# Shaping a minibinder against ribose-5-phosphate isomerase

The target is ribose-5-phosphate isomerase: MNKVNKIFLGSDHNGFELKEKIKTWLTDWECEFEDMGAYKLNPQDDYPDFIKPVAQAVSENPKESRGIVLGFSGQGEAVVANRYRGVRAAVFYGEPQGVSEVGQKRTDKPKNMIVLSREDDDANVLAIAAGFISDNQAKEALKLWLEAPFRGEERHERRIKKIDL

The starting binder: NEEIEELEEKANSLLTLIRGELISIRQQMKRLVTDYEKLKKSGGKNSSEEAEDLAGRLEDIMDMFSTLMDFIKKLMKTLEELEEAEEEEE

Predicted complex (target, then binder):
């Protein structure tokens, strides 16, 4: 298993059990991580309390750090994370079926949205929709995401520099 | 048998959760000990605020133990149900 950057985890009650399973997978993959809560299943908790520490940590070292945040849909988690300078959060709620363009498909490779988030956008936080995907889907997507590099092309770097004010 | 397969899958999921919680408890305990040793070497300046932080982190670890015990309880019940389902088959 290739080593990846230091990983910070956070979830509300909706993502709690998947977060616990992710810690087992990361250990098996020999990845360094820190769990930033929630630390118990509390149906009354509020997701920003656990996502903000993850986003803060990634913001302090956006190139070398990764965040994995989990909630029901992942949408609110990404909203919170993206408020932090240098954080680029992508949401995963299943790999969509791609749209084929006729005239281009003979040599075109299938596009994978989780890999594109890394290759094109240098995403450093992944927000996982625990309410919409299976454990196997989450595990496969997470492995791909952690292994995929940023391609570093000029057009992508230029666009990324325009995101933060 | 579908019931047996579902109970086996649930037991395996609970084992995965138990392992994850143990990993987290060990990690947080190691960090707590390291930070406590740093506090002692600093001579205690700002130690009241740092002591309160360490106490809060101990409470977090106690919450992790409570979660671990809940997972173990659920696993024990699942294994009892699995044993009962297997006896009904043969």
């Amino acid at each position: 298993m290739n080593k990846v950057n230091k990983i910070f985890l956070g979830s509300d009650h909706n993502g709690f059990e998947l977060k616990e399973k992710i810690k087992t997978w990361l250990t098996d993959w020999e990845c360094e991580f820190e769990d930033m809560g929630a630390y118990k299943l509390n149906p009354q908790d509020d997701y920003p309390d656990f996502i903000k520490p993850v986003a803060q940590a990634v913001s302090e070292n956006p190139k070398e750090s990764r965040g994995i945040v989990l909630g029901f849909s992942g949408q609110g988690e990404a909203v919170v994370a993206n408020r932090y300078r240098g954080v680029r959060a992508a949401v995963f709620y299943g790999e969509p079926q791609g749209v084929s363009e006729v005239g281009q498909k003979r040599t075109d490779k299938p596009k994978n949205m989780i890999v594109l988030s890394r290759e094109d956008d240098d995403a450093n936080v992944l927000a996982i929709a625990a309410g919409f995907i299976s454990d196997n889907q989450a595990k496969e997507a997470l492995k791909l995401w952690l292994e995929a590099p940023f391609r570093g092309e000029e057009r992508h770097e230029r666009r990324i520099k325009k995101i933060d004010l | 048998n579908e019931e047996i397969e579902e109970l086996e899958e649930k037991a395996n999921s609970l084992l995965t959760l138990i392992r994850g919680e143990l990993i987290s408890i060990r990690q947080q305990m190691k960090r707590l000990v390291t930070d406590y040793e740093k506090l002692k070497k600093s001579g205690g300046k700002n130690s009241s605020e740092e002591a309160e932080d360490l106490a809060g982190r101990l409470e977090d670890i106690m919450d992790m133990f409570s979660t671990l015990m809940d997972f173990i309880k659920k696993l024990m019940k699942t294994l009892e149900e699995l044993e009962e389902a297997e006896e009904e088959e043969e």

All structures here are computed rather than measured, as is every verdict on whether a mutation strengthens, weakens or preserves binding.

## The two binder helices

The first candidate combines I23Y in helix 1 with D63N in helix 2. Next to the starting design, our initial reference, it is predicted to bind worse. Neither sequence settles into a reliable pose, so no contacts explain the difference.

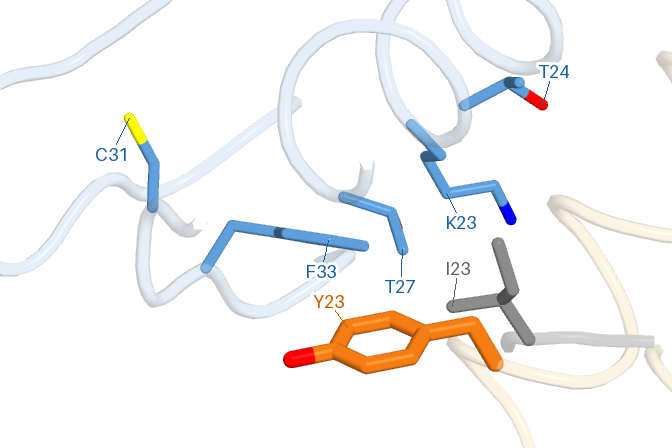
Binder mutation I23Y near target K23, T24, T27 and F33, with the old side chain gray, the new one orange and target residues blue. In every panel, a dashed line is a polar contact in that particular model; a bond that most other predictions lack is treated as absent in the text.

L17A with D60N raises predicted affinity, and this candidate becomes the reference. A credible pose appears, with the binder's N60 against target Y39 and its A17 making no lasting contact. Trimming the leucine may let helix 1 approach, or a neutral amide may suit the aromatic ring better than a carboxylate.

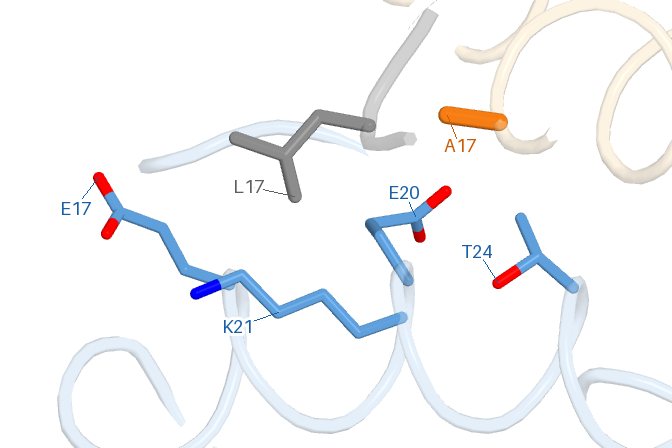
L17A beside target E17, E20, K21 and T24.

The candidate carrying S13N in helix 1 and L58V in helix 2 behaves in the model much like the reference, which stays. Neither position steadily touches the target before or after, which probably explains the tolerance.

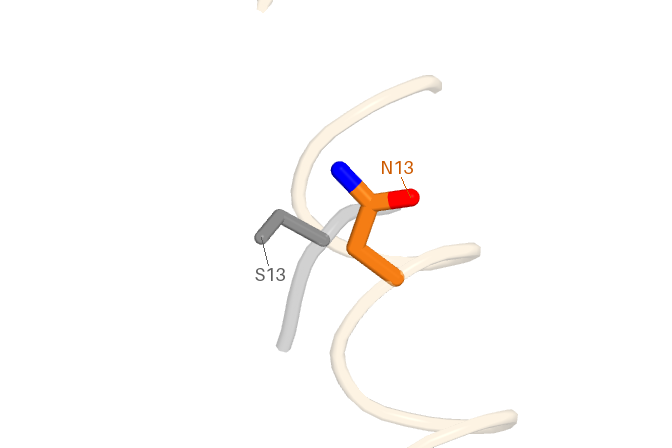
S13N, with no target residue close enough to draw.

What R31K and R57Q produce is weaker predicted binding, and the pose becomes uncertain. In the reference, the binder's R31 forms a salt bridge with target E34, despite the like charge of target K6 nearby, while R57 makes no regular contact. Lysine keeps the charge but may bridge less well, though R57Q could equally be responsible.

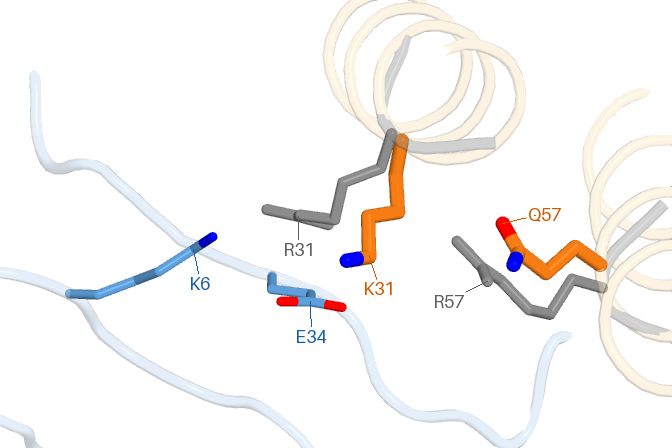
The R31K, R57Q variant laid onto the reference pose, with target K6 and E34.

The computed effect of E2K with T67V is roughly neutral, and neither is kept. Binder position 2 stays clear of the target. T67 rests on target F16 and hydrogen-bonds to the backbone of target Y39; the similarly shaped valine loses that bond but packs against target F16 and K40. Elsewhere, binder S13 gains a hydrogen bond to target D135, while R31 loses its salt bridge and D63 its contact with target Y39. These shifts may balance out.

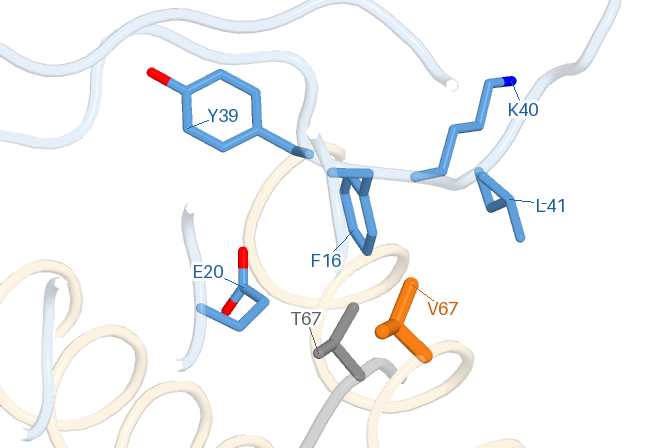
T67V among target F16, E20, Y39, K40 and L41.

## Helix against helix

If A17E and S24L are engineered into helix 1, the target is expected to find the binder a far looser partner. No dependable pose remains. The binder's S24 lies against target K23, where leucine may be too bulky, and glutamate replaces the uninvolved A17 with a larger, charged group facing a target helix that has acids of its own.

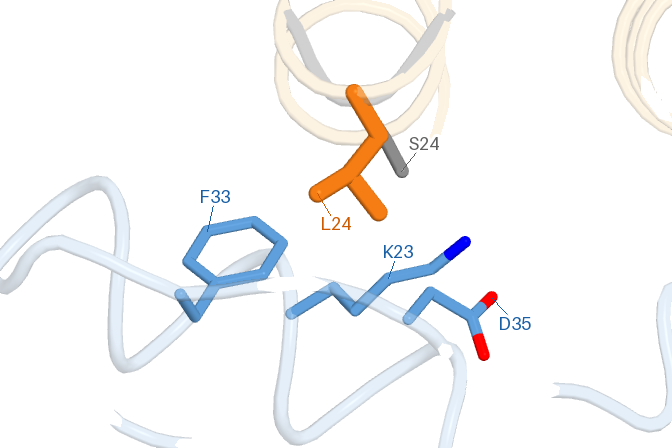
S24L laid onto the reference pose, near target K23, F33 and D35.

Next to the reference, the T16Q, D63E candidate is predicted to bind far worse, and cannot be placed with confidence. Binder T16 normally packs against target T24, and binder D63 against target Y39 and K40. Both replacements are longer, suggesting that at least one site has little room to spare.

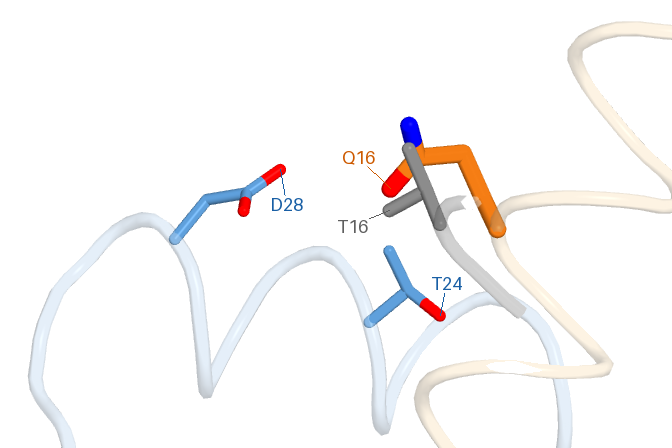
T16Q beside target T24 and D28.

Q27N with M64K sharply lowers predicted affinity and leaves the pose unresolved. The binder's Q27 hydrogen-bonds to the backbone of target F33, which asparagine may be too short to reach. Its M64 leans on target Y39, and lysine there would bring a positive charge near target K23.

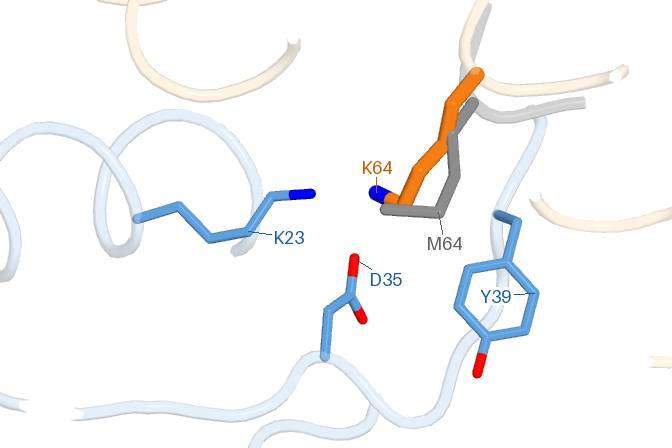
M64K laid onto the reference pose, with target K23, D35 and Y39.

The candidate with S13N and E21S behaves as a greatly improved binder in the model and becomes the reference. The binder's E21 had a salt bridge to target K23 but sat close to the like charge of target E20; serine merely brushes E20. Position 13, previously out of contact, now grazes target K21 and D135. Since S13N changed little when paired with L58V, relief of repulsion at position 21 is the likelier explanation, even at the price of a salt bridge.

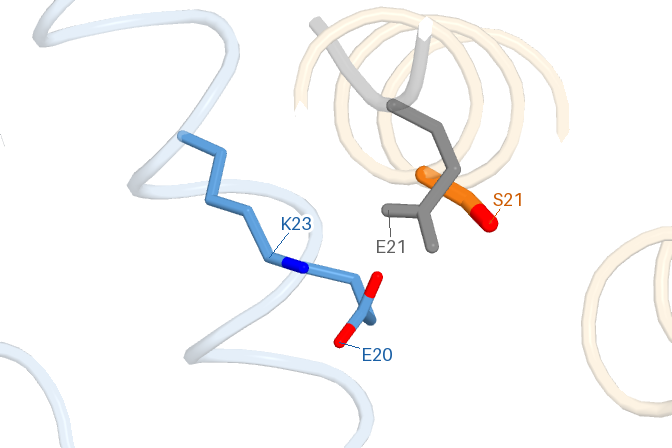
E21S beside target E20 and K23.

What R19F and D63E produce is much weaker predicted binding, without a trustworthy pose. Binder R19 lies on target T24 and forms a salt bridge with target D28, which phenylalanine cannot do. D63E again lengthens the side chain against target Y39 and K40. Both candidates containing it fare badly, but neither tests it alone.

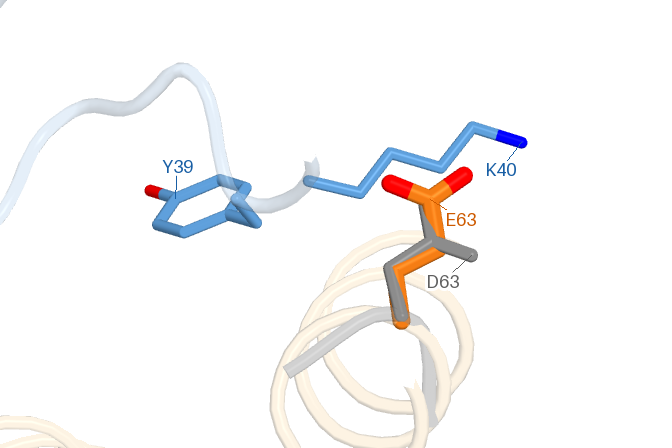
D63E beside target Y39 and K40.

The computed effect of G20L with F71N is strongly negative, and the pose is lost. Binder G20 comes close enough for its backbone to hydrogen-bond to target T24, so leucine probably holds the helices apart. Asparagine, meanwhile, removes the broad ring that binder F71 lays against target E20.

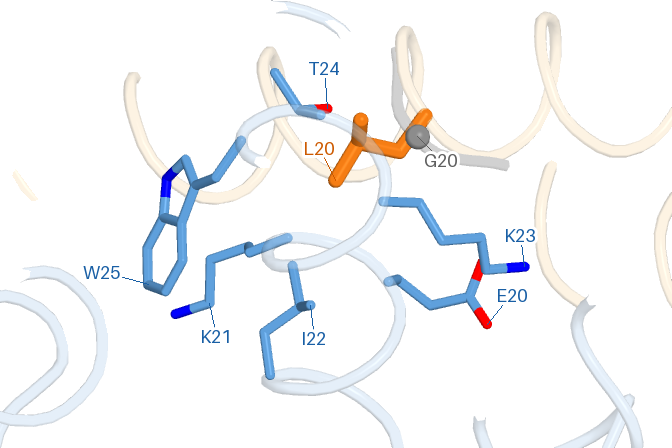
G20L laid onto the reference pose, against target residues E20 through W25.

## Around the target's Y39 loop and neighbouring strand

With Q27M and T67D built in, the binder is expected to be a far looser partner, and its placement becomes uncertain. Binder Q27 now only skims target F33, and methionine offers no amide for polar contact there. Aspartate at binder position 67 puts a charge against target F16, plausibly a poorer match than threonine or valine.

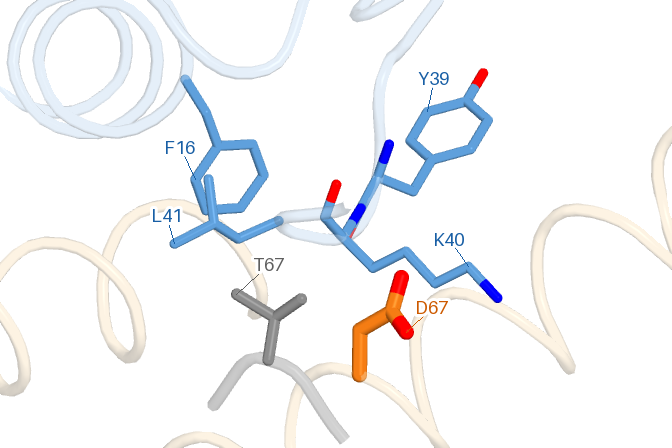
T67D among target F16, Y39, K40 and L41.

Next to the reference, the S24G, M64Q candidate is predicted to bind better, and it takes over that role. Binder S24 packed against and hydrogen-bonded to target K23, which glycine scarcely touches. Position 64 trades packing on target Y39 for hydrogen bonds to target E20 and K23, as an amide can both donate and accept. Glycine may make room for this arrangement. Binder S21 also gains a hydrogen bond to target E20, while Q28 loses one to the backbone of target D35 and R31 loses its salt bridge to target E34.

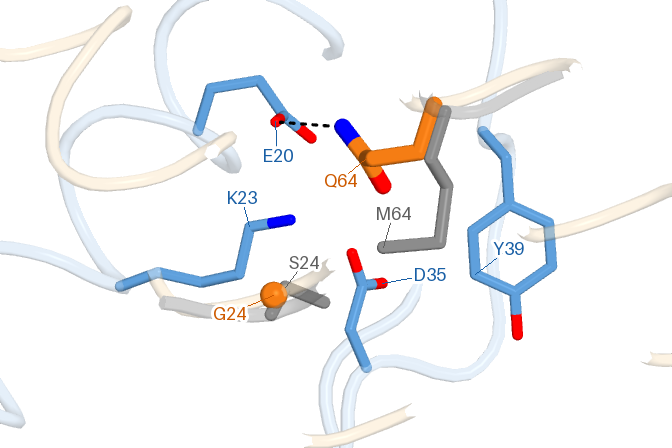
M64Q and S24G with target E20, K23, D35 and Y39.

T67M with F71W greatly lowers predicted affinity, leaving no convincing pose. Binder T67 fits against target F16 and the Y39 backbone, and binder F71 covers target E17 and E20. Enlarging side chains on successive turns of helix 2 may overfill this space.

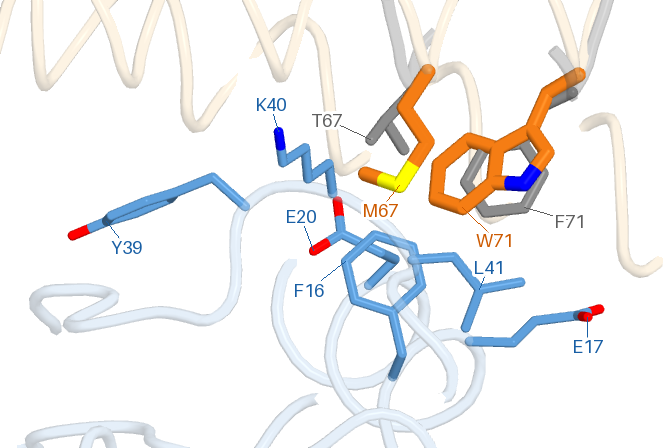
T67M and F71W laid onto the reference pose, near target F16, E17, E20 and Y39 through L41.

The Q28M, Q64M candidate is modelled as a severely compromised binder, and its pose shifts. Binder position 28 packs on target Y39 as either residue. Position 64 returns to that same ring, surrendering its hydrogen bonds to target E20 and K23. This supports a role for Q64, although Q28M may share the blame.

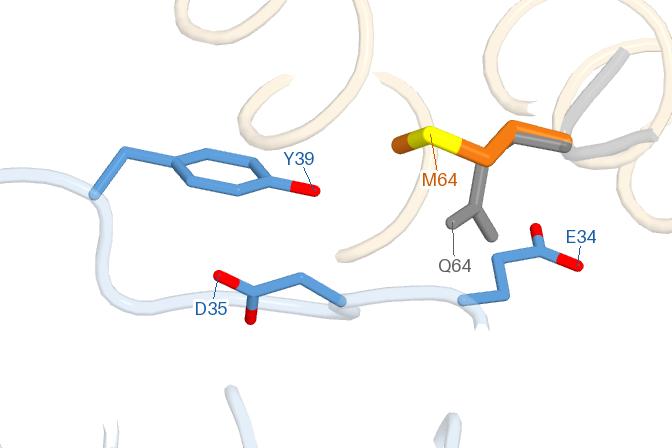
Q64M, with the old binder laid onto the new pose, near target E34, D35 and Y39.

What R31K and S66E produce is essentially unaltered predicted binding, so the reference stands. Binder R31 packs on target E34 and hydrogen-bonds to the backbone of target F33, close to target K6; lysine keeps no steady contact. Position 66 in helix 2 stays off the interface. With its salt bridge already gone, R31 may matter less here than when R31K was paired with R57Q.

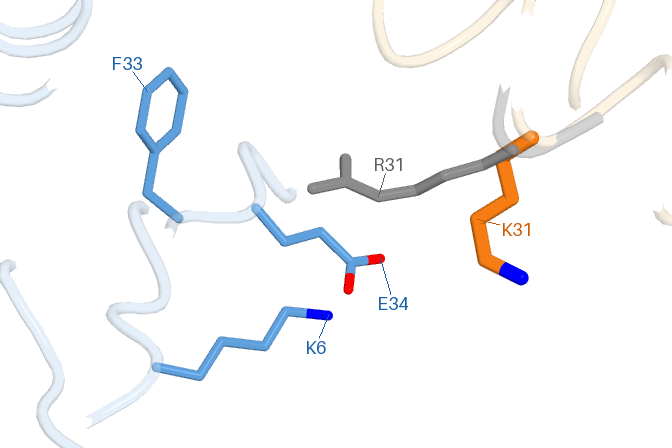
R31K near target K6, F33 and E34.

## The interface as a whole

The best design carries S13N, L17A, E21S, S24G, D60N and M64Q. It has a confidently modelled interface and is predicted to bind far better than the start: NEEIEELEEKANNLLTAIRGSLIGIRQQMKRLVTDYEKLKKSGGKNSSEEAEDLAGRLENIMDQFSTLMDFIKKLMKTLEELEEAEEEEE

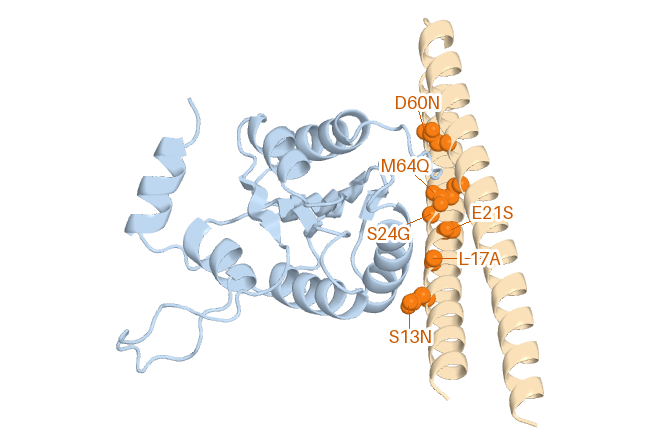
The final complex, with the target pale blue, the binder pale orange and side chains that differ from the start as orange spheres.

Because mutations came in pairs, individual preferences remain inferences. On binder helix 1, the predictions favor a compact face against the target helix: T16 and G20 at target T24, small A17 and G24, and neutral S21 beside target E20. Binder R19 supplies a positive partner for target D28, I23 packs on target T27 and F33, and Q27 and Q28 rest on target F33 and Y39 respectively. Position 31 accepts arginine or lysine in the final setting.

On helix 2, they favor short polar side chains, N60 and D63, against target Y39, and an amide at 64 linking target E20 and K23. Position 67 suits compact, uncharged threonine or valine against target F16, and position 71 suits phenylalanine over target E17 and E20.

They argue against bulk at binder positions 16, 20, 24, 67 and 71, acids at 17, 21 and 67, glutamate at 63, lysine at 64, and loss of the positive charge at 19.